Engineer: The site includes the target's very first residue, a methionine, alongside acidic patches and an exposed tyrosine. The target is a DUF1877 domain-containing protein from Bacillota, and the binder is an 84-residue minibinder.

Target sequence: MGLIANYSCLSDVNLKELKAMGSEEEEILESVEEWNDDDELLLDIDKMWDVLHFVLTGVGTDHKDDKNPLSQAVLGVMAVEDISDYVAYTEHNHLANIVAALDQFDIESALESFDMKACKEAELYPNIWDYEEEEEEIKDEILHDFEQMKRFYKQVLEANGHVLVSIC

Starting binder: SSFPRFSREERARISEALAPLREEAKEALRAGPEAQFRVLRKTARVLSGITPNAARAARFILGLDPESKEGQREARRVLRMLFH

Predicted structure:
Amino acid sequence: MGLIANYSCLSDVNLKELKAMGSEEEEILESVEEWNDDDELLLDIDKMWDVLHFVLTGVGTDHKDDKNPLSQAVLGVMAVEDISDYVAYTEHNHLANIVAALDQFDIESALESFDMKACKEAELYPNIWDYEEEEEEIKDEILHDFEQMKRFYKQVLEANGHVLVSIC
Amino acid sequence: SSFPRFSREERARISEALAPLREEAKEALRAGPEAQFRVLRKTARVLSGITPNAARAARFILGLDPESKEGQREARRVLRMLFH
Repeated sequence: MGLIANYSCLSDVNLKELKAMGSEEEEILESVEEWNDDDELLLDIDKMWDVLHFVLTGVGTDHKDDKNPLSQAVLGVMAVEDISDYVAYTEHNHLANIVAALDQFDIESALESFDMKACKEAELYPNIWDYEEEEEEIKDEILHDFEQMKRFYKQVLEANGHVLVSIC
Repeated sequence: SSFPRFSREERARISEALAPLREEAKEALRAGPEAQFRVLRKTARVLSGITPNAARAARFILGLDPESKEGQREARRVLRMLFH
């Protein structure tokens, strides 16, 4: 079933708790699952996180760009270190810039140049790029996930929350 | 209704239980709707016996319309989701 990406809204209290856990993997992953399950704003983009990053930034998630708000949108700003799964958080003060970058991004133009062979050459997760007859369906899924991500970040900004990213 | 979310433990159990169908599912994605729905019926049978939430996923799968464009599109999405 692979690695799925979840985005949820963190309160100040939960962000403080996450930071206090350091690298305590079992406690972090248990809390992340509970926080995601309880969040009304939860966004689940399944396995599309690597190709979404590629469409937004031109590179896969193995090339995280800490200063690019489009890379921050997919991967978060601050990653938790020394744990086996990917967990990151984005504090509220970054959200206005992320929302602006997502609003300015022309997803339809980017998807017109979408190429399954480019995804295969970039070795993007989850290696579905040989199913060429499914290209239009895959593009539609990317478009849907992008639009949901725009909505998600606006909602969290308006709620004065922070963002939790988990890929596990 | 939507395809249910699974816990990390459920995903591990489902992946193990579906492993015997993995190669058939990958072939079905290249072959077409008939093969895709055939493997999905086998998949639903396996899912029905794992957890109550996996049984919900089985009912979602069996509710897909094999004659509709939307049902066929959703079937391929589910196959990618479960087997990739």

Analyst: No binder here has been made or assayed, so every structure and binding effect is a prediction.

Engineer: What does M81K do, in the binder's fourth helix?

Analyst: It gives a predicted gain. Methionine offers only a backbone hydrogen bond to target K47. Lysine keeps that and adds a salt bridge to target D46, which probably explains the benefit. This mutant becomes the parent sequence.

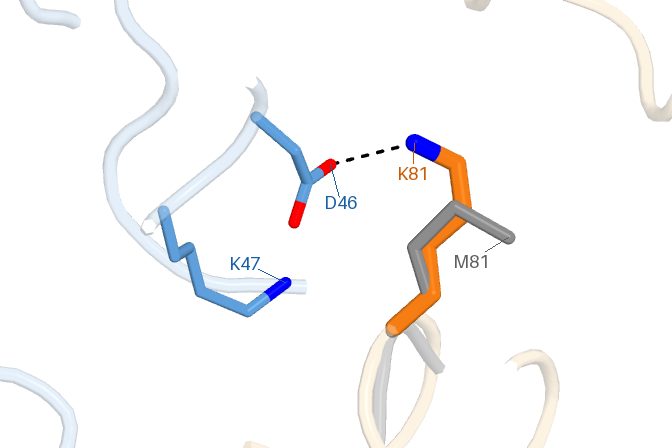
M81K beside target D46 and K47, with the old side chain gray, the new one orange and target residues blue. These views use one predicted model apiece and draw its polar contacts as dashes; the discussion ignores those that don't recur across predictions.

Engineer: And R76Y, in the same helix?

Analyst: That is a predicted loss. Tyrosine still lies against target E134 and E137 and hydrogen-bonds to E134, but arginine's salt bridge to E137 disappears. This acidic surface seems to prefer a positive charge.

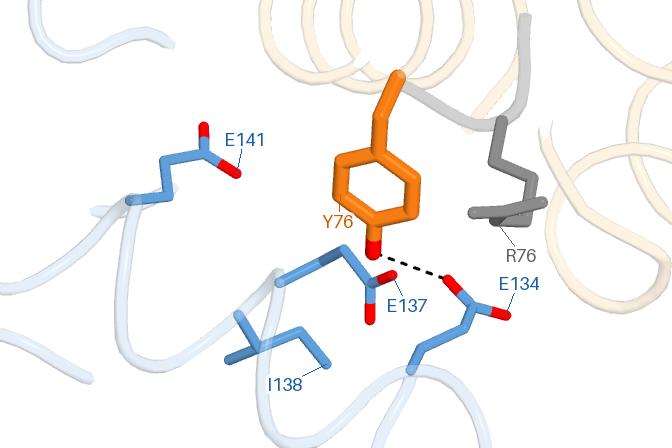
R76Y with target E134, E137, I138 and E141.

Engineer: What about S7L, in the binder's opening loop?

Analyst: A loss is predicted. Leucine rests on target E33, which serine only grazes, while binder R80 loses its salt bridge to target E137. A hydrophobic group may be a poor neighbor for a carboxylate.

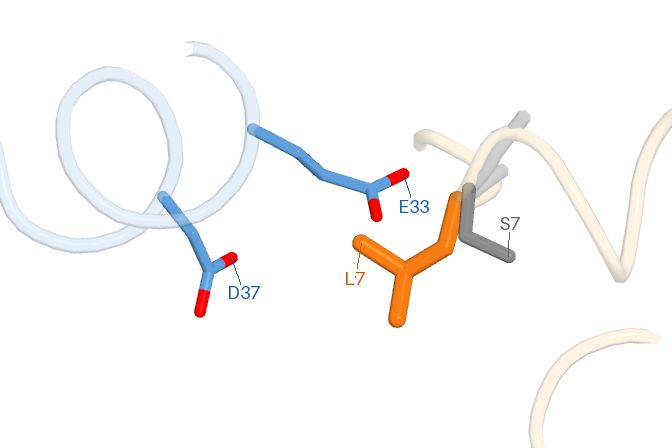
S7L near target E33 and D37.

Engineer: How do R11Q and R73Q fare together?

Analyst: They bring a large predicted loss. In the first helix, Q11 keeps arginine's contact with target M1 but loses target I4 and the hydrogen bond to the target's C168 backbone. In the fourth, Q73 still touches target E137. That suggests position 11 matters more, though this mutant cannot separate them.

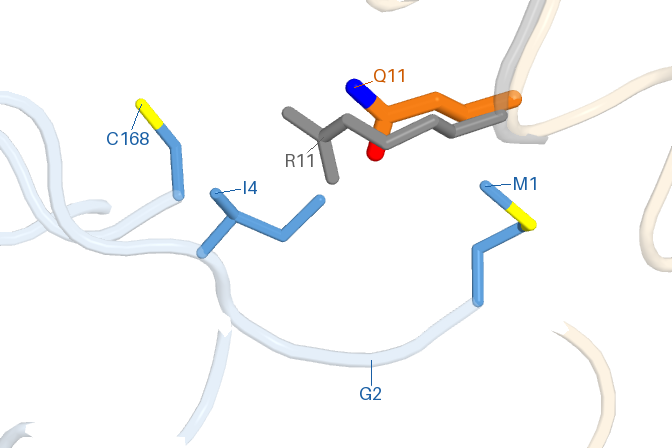
R11Q with target M1, G2, I4 and C168.

Engineer: Next, L29N with R30K, in the binder's first helix?

Analyst: The predicted gain is large, and both are carried forward. Old and new side chains alike lie against target Y131, so local contacts explain little. Elsewhere, binder R73 gains a salt bridge to target D140, and binder R8 and R80 pick up packing. Neither change can be credited alone.

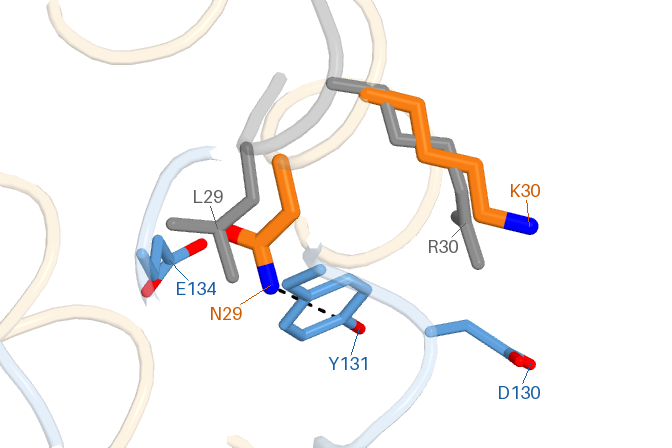
L29N and R30K beside target D130, Y131 and E134.

Engineer: What happens with H84F, at the binder's tail?

Analyst: It causes a large predicted loss. Phenylalanine stays against target I128 and Y131, but gives up histidine's contact with target P126 and its hydrogen bond to Y131. A ring without polar atoms appears insufficient here.

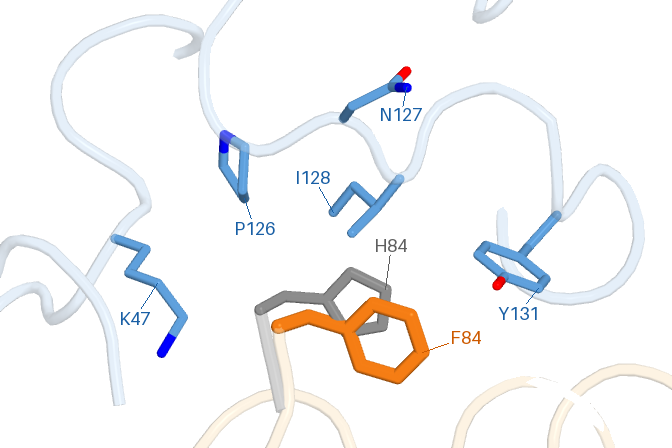
H84F among target K47, P126, N127, I128 and Y131.

Engineer: And N29H?

Analyst: This one is a predicted gain and joins the parent sequence. Histidine retains asparagine's contact with target Y131 and also reaches target E134, touching it and forming a hydrogen bond. A compact polar ring plausibly suits both neighbors.

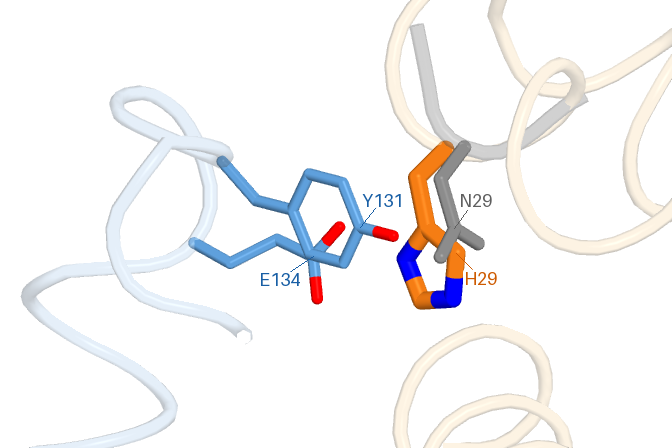
N29H with target Y131 and E134.

Engineer: What about K30I next door?

Analyst: Predicted binding is essentially unchanged, so lysine stays. Isoleucine keeps the contact with target Y131 and drops the one with target D130, which seems dispensable.

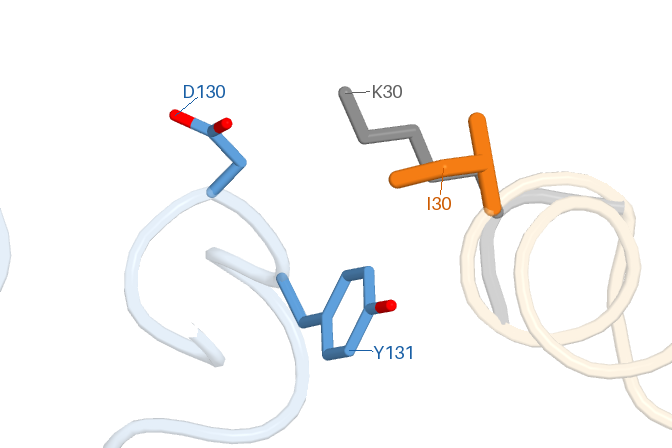
K30I beside target D130 and Y131.

Engineer: How does R76P with R77W come out?

Analyst: As a predicted loss. Proline still touches target E134 but forfeits the salt bridge to target E137, and it may strain the helix. Tryptophan, like the arginine it replaces, only skims target E141. Binder R73 and R80 also lose salt bridges, and the blame cannot be apportioned.

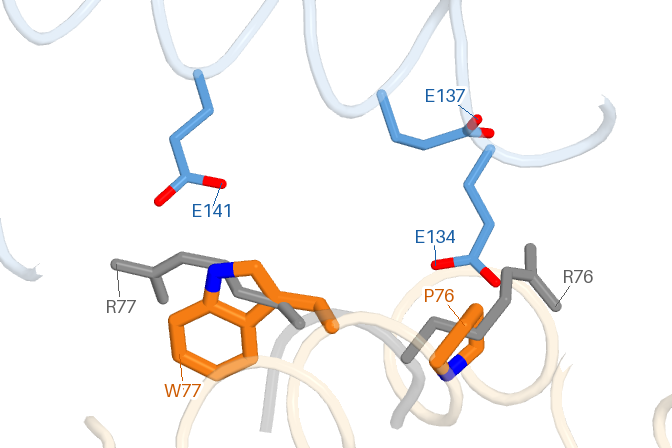
R76P and R77W facing target E134, E137 and E141.

Engineer: And H29K?

Analyst: The prediction is a loss. Lysine stays on target Y131 and trades histidine's packing and hydrogen bond with target E134 for a salt bridge. Binder R80 also leaves target I138. Fit may count for more than charge at this position.

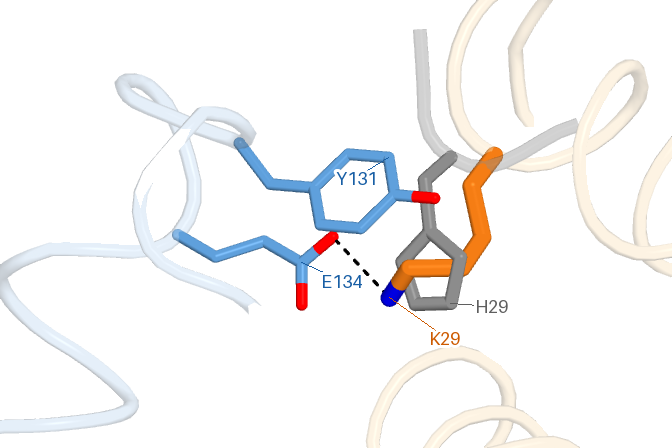
H29K with target Y131 and E134.

Engineer: What if S15G accompanies R76Y?

Analyst: A large loss is predicted. In the first helix, glycine removes serine's hydrogen bond to the target's M1 backbone. Tyrosine again swaps the salt bridge to target E137 for a hydrogen bond to target E134, and binder R5, R11 and H29 lose hydrogen bonds. The drop exceeds that of R76Y alone, hinting that serine matters, but the parent sequence differs.

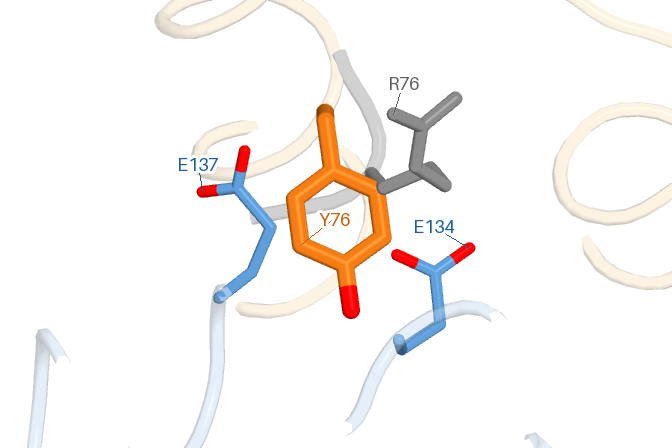
R76Y with target E134 and E137.

Engineer: What about K81L with H84R?

Analyst: Together they give a predicted loss. Leucine touches target D46 but cannot form lysine's salt bridge. Arginine stays on target I128 and Y131, exchanging histidine's hydrogen bonds with target Y125 and Y131 for bonds to the target backbone at P126 and N127. Either change could be responsible.

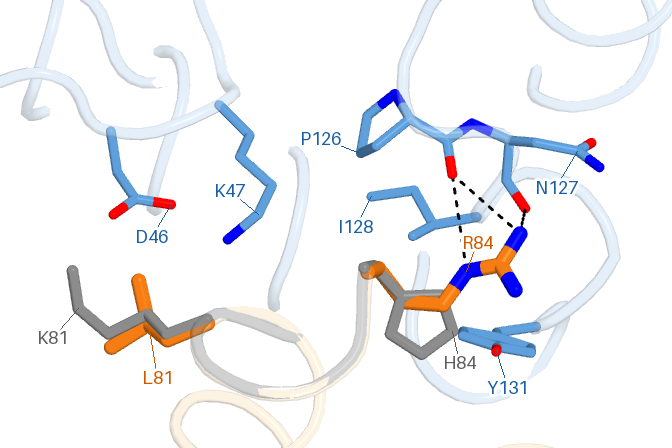
H84R and K81L among target D46, K47, P126, N127, I128 and Y131.

Engineer: And R77K alone?

Analyst: It makes no real predicted difference and is not kept. Both side chains merely brush target E141, so little seems to depend on this position.

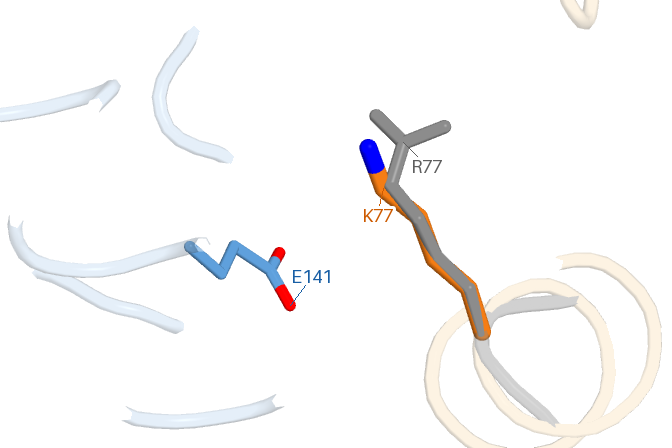
R77K near target E141.

Engineer: What does R73V do?

Analyst: Predicted binding holds about level, and arginine stays. Valine maintains contact with target E137 without the salt bridge to target D140, so that bridge apparently contributes little.

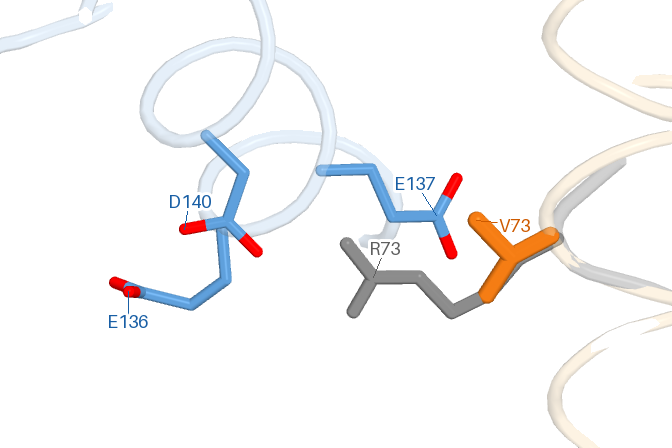
R73V with target E136, E137 and D140.

Engineer: And R80G, in the fourth helix?

Analyst: There the predicted loss is large. Arginine forms salt bridges with target E134, E137 and E141 and rests on target I138. Glycine has only a backbone hydrogen bond to target K47. It probably leaves the acidic cluster without its central partner, and may loosen the helix too.

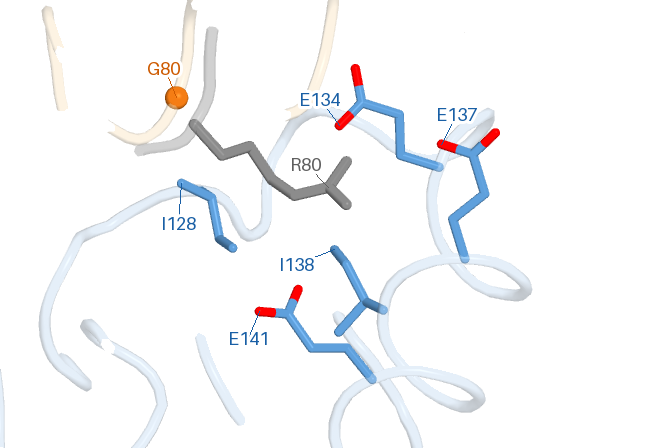
R80G with target I128, E134, E137, I138 and E141.

Engineer: How about R8Q with R73K?

Analyst: The pair is roughly neutral in the prediction and is not adopted. In the first helix, glutamine keeps the packing and backbone hydrogen bond with target E33 but loses the target's L29. Lysine touches target E137 without bridging to target D140. Neither lost contact looks essential.

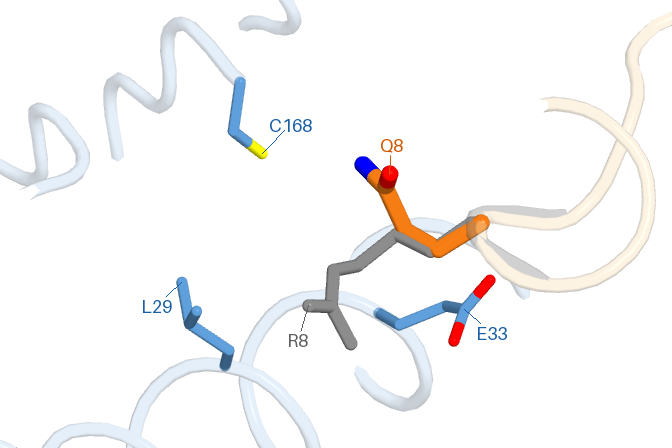
R8Q with target L29, E33 and C168.

Engineer: And H29W?

Analyst: It produces a large predicted loss. Tryptophan touches target Y131 and E134 but lacks histidine's hydrogen bond to E134. Binder R80 loses its hold on target E134 and I138, and binder R73 its salt bridge, suggesting that the bulkier ring disturbs the surrounding interface.

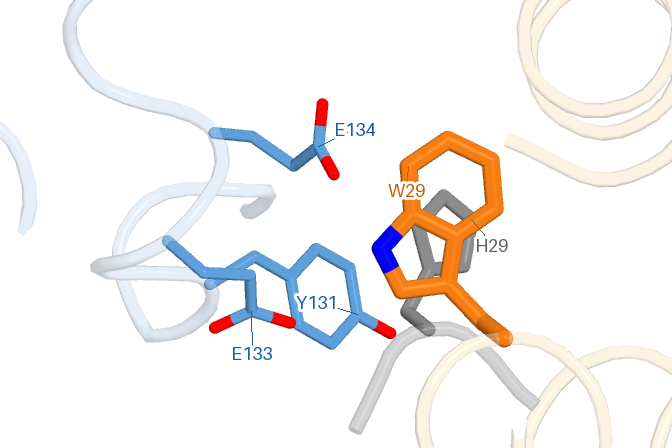
H29W beside target Y131, E133 and E134.

Engineer: Which design comes out best overall?

Analyst: The one with L29H, R30K and M81K relative to the start. It shows a large predicted gain, and its modelled interface is confident.

Final binder: SSFPRFSREERARISEALAPLREEAKEAHKAGPEAQFRVLRKTARVLSGITPNAARAARFILGLDPESKEGQREARRVLRKLFH

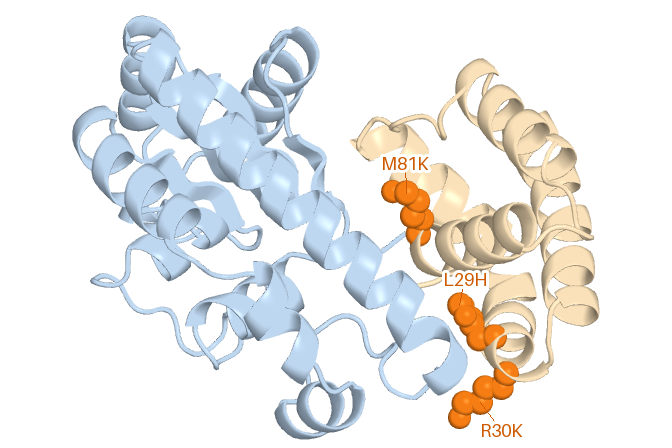
The final complex, with the target pale blue, the binder pale orange and side chains that differ from the start as orange spheres.

Engineer: So what does this target want from a binder?

Analyst: The predictions favor positive side chains on the fourth helix: R80 amid target E134, E137 and E141, R76 beside target E137, and K81 beside target D46. Around target Y131, they favor compact, hydrogen-bonding histidines at binder positions 29 and 84.

Binder R11 and S15 appear to secure the target's N-terminus, though each is changed only in a pair. Binder F6, I14 and L82 surround target M1, and binder R5 pairs with target D37 and D44, but their roles rest on modelled contacts alone. Binder positions 30, 73 and 77, and probably 8, tolerate the substitutions that leave the rest of the interface intact.

On the binder, the predictions argue against removing the charge at 76 or 80, and against leucine at 7, phenylalanine at 84, and lysine or tryptophan at 29.